The starting design was a nanobody that sat against the helices of an HTH merR-type domain-containing protein from Bacillota, touching them mainly through its CDR3 loop.

Target sequence: MTLLEMSREYGASAEIIHARVVELRAMERAQTDGEAARRLRRRVAELMPMWREMRELAALTARYYERSYHKNEKYTL

Starting nanobody: DVQLVESGGGLVQPGGSLRLSCAASGFTISSYSMGWFRQAPGKEREFIGAISAIGGRTYYAVSEKGRFTISRDNSKNTLYLQMNSLRPEDTAVYYCAASRGPLLARSEDLYAYWGQGTLVTVSS

A model of the two together, with the target as the first chain:
């Protein structure tokens, strides 16, 4: 798997996670039950680190692909 | 119809082993990342581990490291969970699930399809 292909996979995963976060936040805004709202907030909190990780990996692999393609820098995945 | 059906649960003594199966129909498991979860009485559903669609990479929850093994047989469209050195705290309903996306995920929110579960009881 190339660095470019990896970057695209990480990006796609970040989009899926973000879409779910948006859904959960909308559900939370619709809640009138405090315990249900707290459970939804916890589900979002669980997803956020995963989302950040995928975004960071997508950006990192894209930068290494650009550097490798244009500058012949050597990186190992 | 998309369906996941777990089987192989039952009563087992502490220290024993058990292999769970998850038969898929209506889709090809090799196209999805697949996961195992469990839910003990009175507790929230807990991630056990997952296997990727491509390359068969596995990822396990830290708490289950070394005792459980996830595998699949694409010719039988079936996912497996091998559980060794079972303890009473492993008593739970075990679920298989298929992911929403291409990556291994520990959050149940990232799984689109779920089985109904199979009960594992670890007791002397």
């Amino acid at each position: 798997m190339t660095l470019l292909e990896m970057s695209r996979e990480y990006g796609a995963s970040a989009e899926i996670i973000h879409a779910r976060v948006v859904e959960l936040r909308a559900m939370e805004r619709a809640q009138t039950d405090g315990e249900a709202a707290r459970r939804l907030r916890r589900r979002v909190a669980e997803l956020m680190p995963m989302w950040r990780e995928m975004r960071e990996l997508a950006a990192l692999t894209a930068r290494y692909y650009e550097r490798s393609y244009h500058k012949n820098e050597k990186y190992t995945l | 119809d998309v369906q996941l059906v777990e089987s192989g649960g039952g009563l087992v003594q502490p220290g024993g082993s058990l292999r769970l199966s998850c038969a898929a129909s209506g889709f090809t498991i090799s196209s999805y990342s697949m996961g195992w979860f469990r839910q003990a009485p009175g507790k929230e559903r807990e991630f056990i581990g997952a296997i990727s669609a491509i390359g068969g990479r596995t990822y396990y929850a830290v708490s289950e490291k070394g005792r459980f093994t996830i595998s699949r047989d694409n010719s039988k469209n079936t996912l497996y969970l091998q559980m060794n050195s079972l303890r009473p705290e492993d008593t739970a309903v075990y679920y298989c699930a298929a992911s929403r996306g291409p990556l291994l995920a520990r959050s149940e929110d990232l799984y689109a399809y779920w089985g109904q579960g199979t009960l594992v009881t670890v007791s002397s």

Residues are numbered sequentially along each chain, not by an antibody scheme, and every swap was in the binder. All structures and binding effects described here came from computation rather than measurement.

In CDR3, L103 rested on target Y10 and M54, R106 on target M50, and L110 on target I17, L47 and M50. Binder D109 lay against target R20 and L47 and formed salt bridges with target R20 and R43, while binder R100 brought a like charge close to that same R20. From the framework, E44 made a salt bridge with target R42.

The first design, A105D/L110F, was predicted to diminish binding relative to the start. Binder A105 had only grazed target M50, whereas L110 had sat among nonpolar side chains. A charge beside methionine or a bulky ring in place of leucine may have fitted poorly, but the variant had no reliable pose from which to judge.

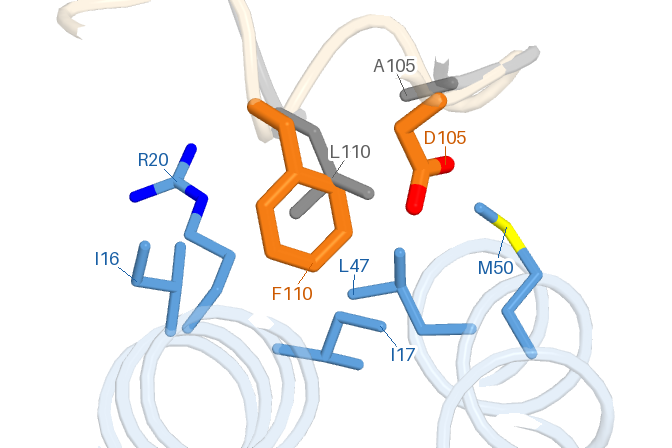
A105D/L110F laid onto the earlier pose near target I17, L47 and M50, with old side chains gray, new ones orange and target residues blue. Only one of the repeated predictions is pictured each time, with dashes for its possible hydrogen bonds; the text goes by what most predictions agree on, which may be fewer bonds.

With L103V/A105L, predicted binding was about the same, and the start remained the best design so far. Binder V103 kept the contacts with target Y10 and M54 and added S13, while L105 only brushed target I17 and M50. Binder P102 also settled onto target E9, and L110 onto target R20. These added contacts brought no clear advantage.

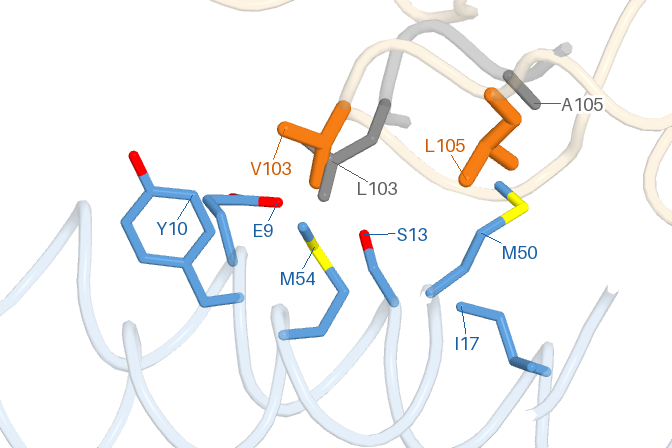
L103V/A105L with target Y10, S13, I17, M50 and M54.

R106L/L110E gave weaker predicted binding than the start. Both original residues had leaned on target M50, and the new ones could not be placed with confidence. Glutamate is costly to take out of water, so it plausibly suited the greasy patch of target I17, L47 and M50 badly, though the arginine swap may also have mattered.

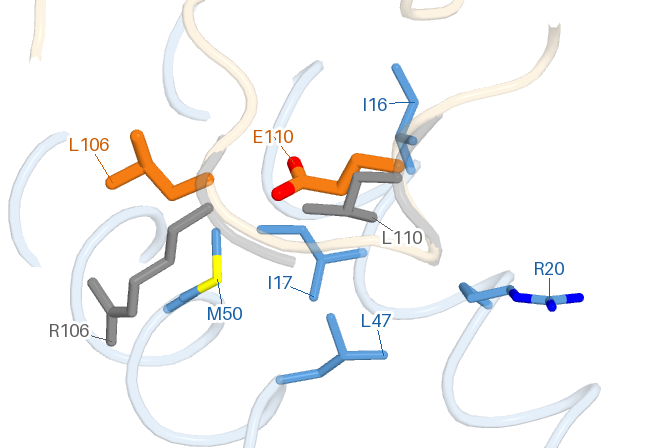
R106L/L110E overlaid on the earlier pose, beside target I17, R20, L47 and M50.

Next came L103V/D109T, which was predicted to diminish binding. No dependable pose emerged. Valine at 103 had been tolerated alongside A105L, so suspicion fell on D109T: a neutral threonine cannot replace the salt bridges that aspartate had made with target R20 and R43.

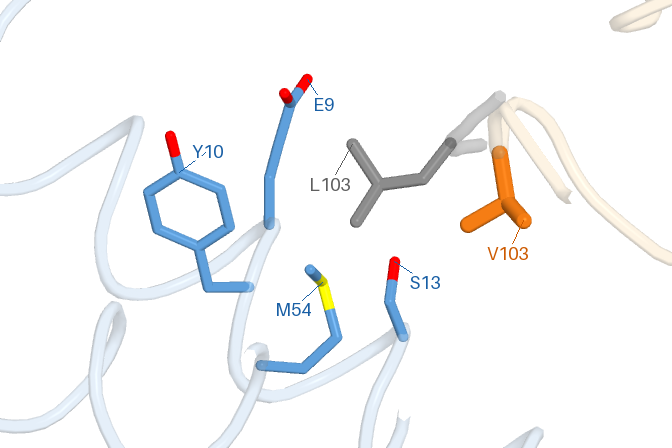
L103V on the earlier pose, with target E9, Y10, S13 and M54.

For D109H/L110V, predicted binding was weaker than for the start. Histidine is mostly uncharged at neutral pH, making it an unlikely partner for target R20 and R43, and valine has less reach than leucine toward target I17, L47 and M50. Either could have contributed, but the variant's placement was uncertain.

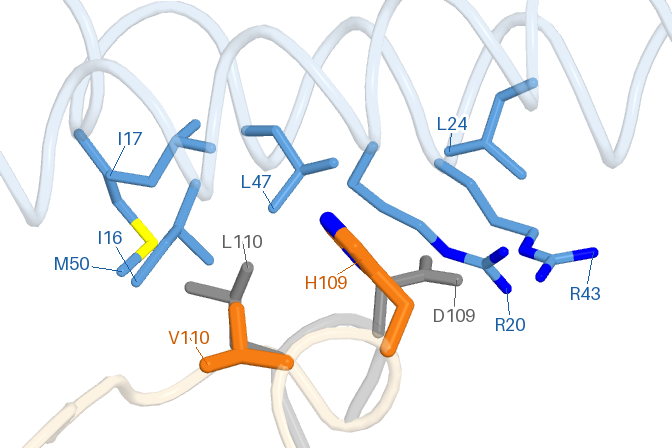
D109H/L110V superimposed on the earlier pose, near target I17, R20, R43, L47 and M50.

The pair G101R/L103N was predicted to diminish binding. Binder G101 had made no lasting contact, and L103 had covered target Y10 and M54. With no trustworthy new pose, the reasons are inferences: asparagine offered a polar amide to a largely nonpolar surface, and arginine added positive charge in the neighbourhood of target R20.

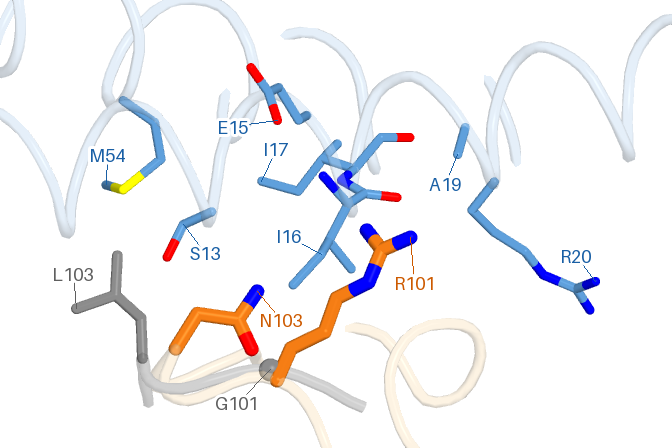
G101R/L103N set on the earlier pose, with target S13, I16, I17, R20 and M54.

Predicted binding was weaker with R100S/S107T. Serine removed the like charge near target R20, which might have been expected to help, and binder S107 had only skimmed target E46, L47 and M50. The old contacts did not explain this result, and the new ones were too uncertain to read.

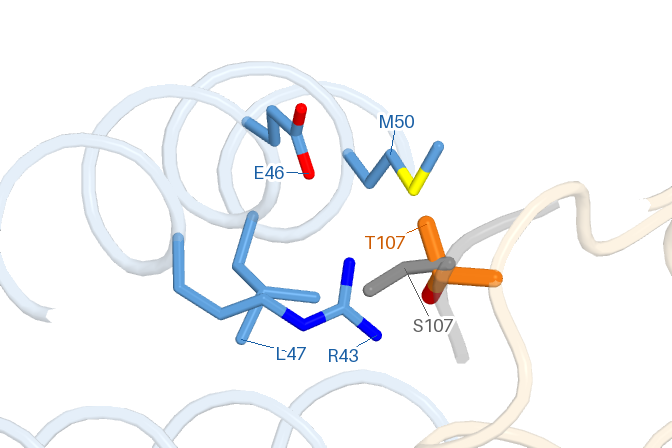
S107T beside target R43, E46, L47 and M50.

R106V/S107L, also made from the start, was predicted to diminish binding. Binder R106 had rested on target M50, with S107 at the edge of the same patch, and the variant found no convincing pose. Valine may have lacked the reach of arginine's long carbon chain, or leucine may have crowded the serine's space. Greater hydrophobicity alone was not enough.

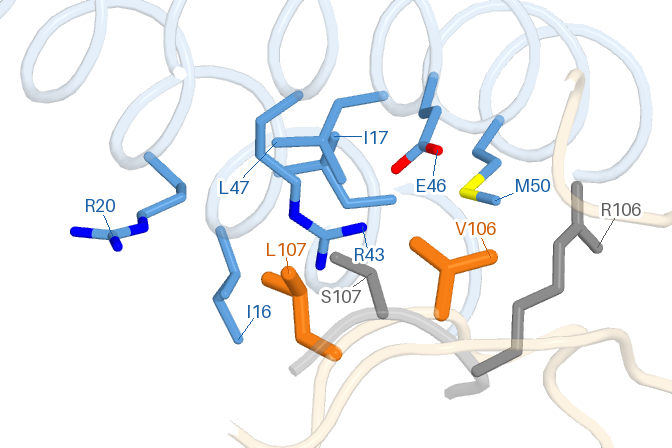
R106V/S107L with target R20, R43, E46, L47 and M50.

The design carrying P102Q/A105L was predicted to boost binding. Binder P102 had lightly touched target E9 and S13, whereas Q102 packed against E9. L105 made no steady contact. Elsewhere, binder L104 gained contacts with target M50 and M54, while L110 left M50.

Replacing proline frees the backbone, which may have let the loop settle differently. A105L had already appeared in a design with unchanged predicted binding, hinting at P102Q, but neither swap was tested alone. Both were carried forward in the new best design so far.

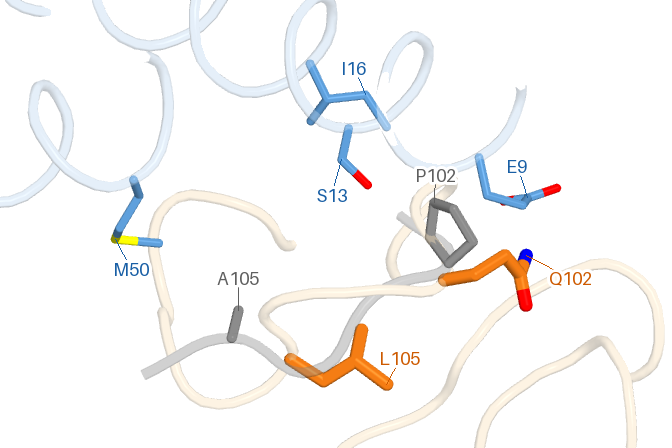
P102Q/A105L with target E9, S13, I16 and M50.

On that background, Q102G/D109E made predicted binding much weaker. Binder Q102 had lain on target E9, and D109 had combined its salt bridges with a backbone hydrogen bond to target R20. The variant could not be positioned reliably. Glutamate kept the charge, so its extra length may have spoiled the geometry, or glycine may have cost the E9 contact and loosened the loop.

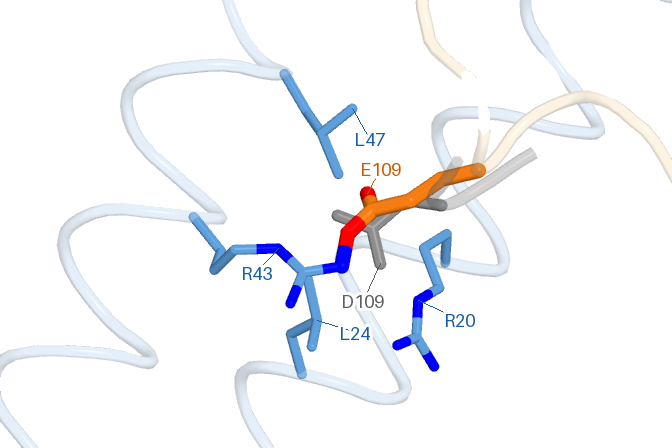
D109E among target R20, L24, R43 and L47.

L104G/D109Y was predicted to diminish binding sharply. Binder L104 had been touching target I17, M50 and M54, and glycine removed that side chain. Tyrosine put a large neutral ring where a small acid had paired with target R20 and R43. No credible pose remained, and the two effects could not be separated.

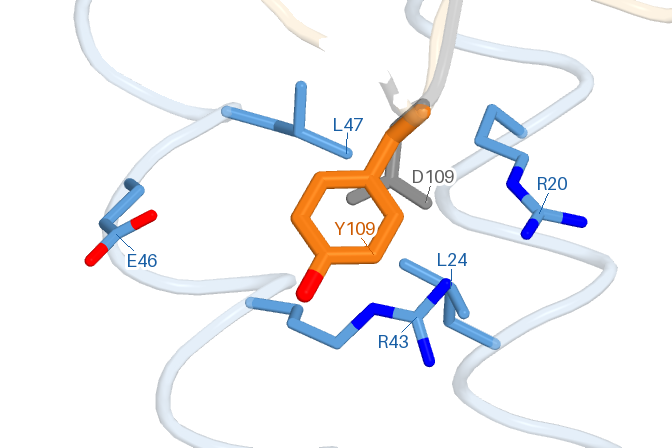
D109Y laid onto the earlier pose, with target R20, L24, R43, E46 and L47.

With L104Y/D109Q, predicted binding was far weaker than for the best design so far. The new contacts were unresolved. Glutamine can form hydrogen bonds but has no charge to offer the target arginines, and tyrosine may have fitted poorly where leucine had met target I17, M50 and M54.

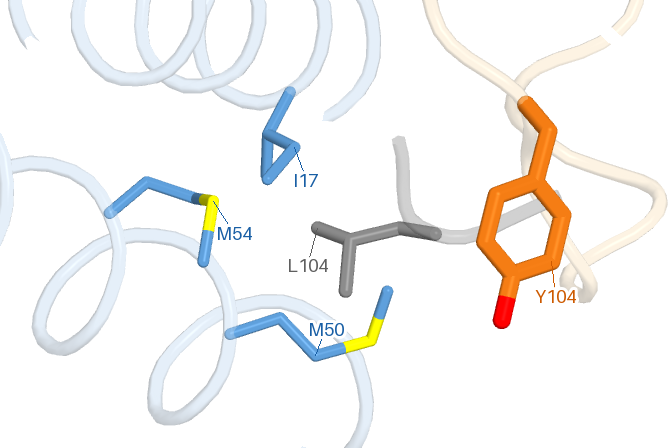
L104Y on the earlier pose, near target I17, M50 and M54.

R100K/L110F left predicted binding essentially unchanged and was not carried forward. Lysine, like the arginine before it, only grazed target I16. Binder F110 kept leucine's contact with target I17 and spread onto S13 and I16, but D109 lost its backbone hydrogen bond to target R20, perhaps offsetting the gain. Phenylalanine could thus be accommodated at 110, which suggested that A105D had been the greater burden in the first design, although the backgrounds differed.

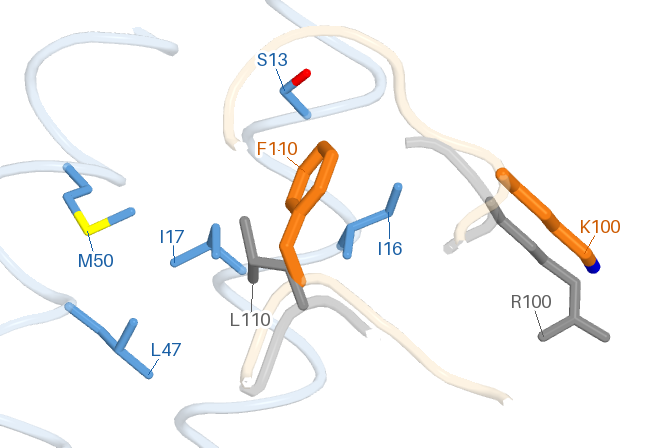
R100K/L110F with target S13, I16, I17, L47 and M50.

For G101I/L103F, predicted binding was stronger, making this the best design so far. Where glycine had scarcely reached target I16, binder I101 packed against target S13, I16 and I17. F103 met target E9, Y10 and S13, as leucine had in the parent design. Binder I54 in CDR2 gained contacts with target M1 and E9, L110 returned to target M50, and L104 came away from target I17, M50 and M54.

Isoleucine plausibly covered a hydrophobic stretch of helix that glycine had left bare and that the arginine tried earlier would have suited poorly. The aromatic ring may also have helped, so the credit belonged to the pair.

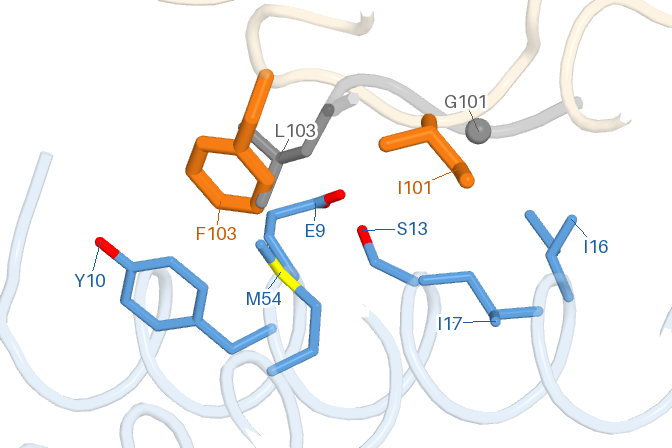
G101I/L103F against target E9, Y10, S13, I16, I17 and M54.

Built on that design, F103V/L110H was predicted to diminish binding greatly. Binder F103 had covered target E9, Y10 and S13, and L110 had covered target I17, L47 and M50. The variant had no well-defined pose. Since valine at 103 had once been tolerated, polar histidine on a nonpolar patch was a reasonable suspect, though losing the phenyl ring may have mattered in this setting.

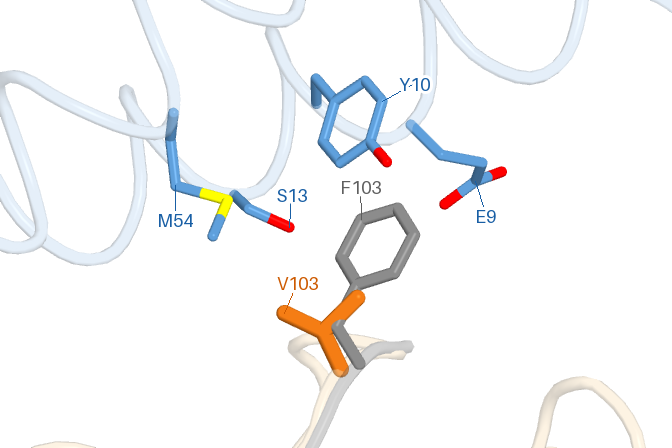
F103V overlaid on the earlier pose, with target E9, Y10, S13 and M54.

L104G/L105A was predicted to boost binding, and both swaps were kept. Binder L104 had by then no steady contact, L105 only brushed target M50, and neither replacement engaged the target. Binder D109 lost its backbone hydrogen bond to target R20, and L110 its contact with target M50, so the contacts did not explain the gain. Trimming idle side chains may have eased the loop's shape. L104G had earlier been part of a large predicted loss, but there it came with D109Y and removed a leucine that still touched the target.

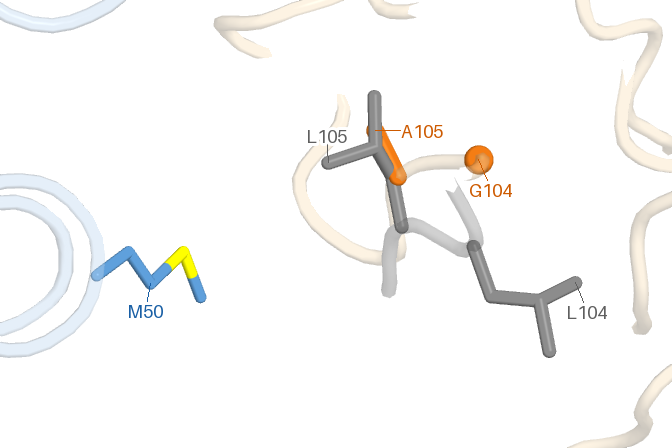
L104G/L105A near target M50.

That design was the best overall, with far stronger predicted binding than the start. It differed from the start by G101I/P102Q/L103F/L104G, position 105 having returned to alanine.

Final nanobody: DVQLVESGGGLVQPGGSLRLSCAASGFTISSYSMGWFRQAPGKEREFIGAISAIGGRTYYAVSEKGRFTISRDNSKNTLYLQMNSLRPEDTAVYYCAASRIQFGARSEDLYAYWGQGTLVTVSS

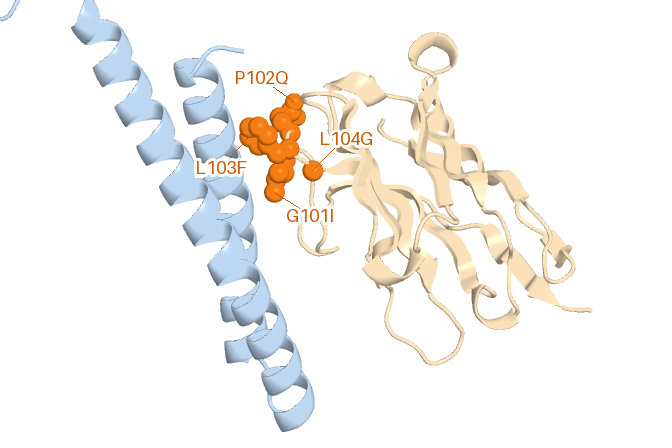
The whole final complex, with the target pale blue, the binder pale orange and side chains that differ from the start as orange spheres.

Taken together, the predictions favored a binder that laid nonpolar side chains along the target's helices and set a short acid beside its arginines. In the confidently modelled final interface, binder D109 bridged target R20 and R43 and rested on L47. Every design that replaced it had weaker predicted binding, even with glutamate, although each carried a second swap.

The favored hydrophobic residues were isoleucine at 101 against target S13, I16 and I17, phenylalanine at 103 against target E9 and Y10, and leucine at 110 against target I17 and L47, with phenylalanine also tolerated at 110 in one setting. Around them, binder Q102 met target E9, I54 met target M1 and E9, and the small S107 met target M50. Once I101 and F103 were present, small residues were preferred at 104 and 105. The predictions argued against changing the charge or length of D109, placing polar or charged side chains at 101, 103 or 110, and assuming that extra bulk or extra contacts would by themselves improve a design.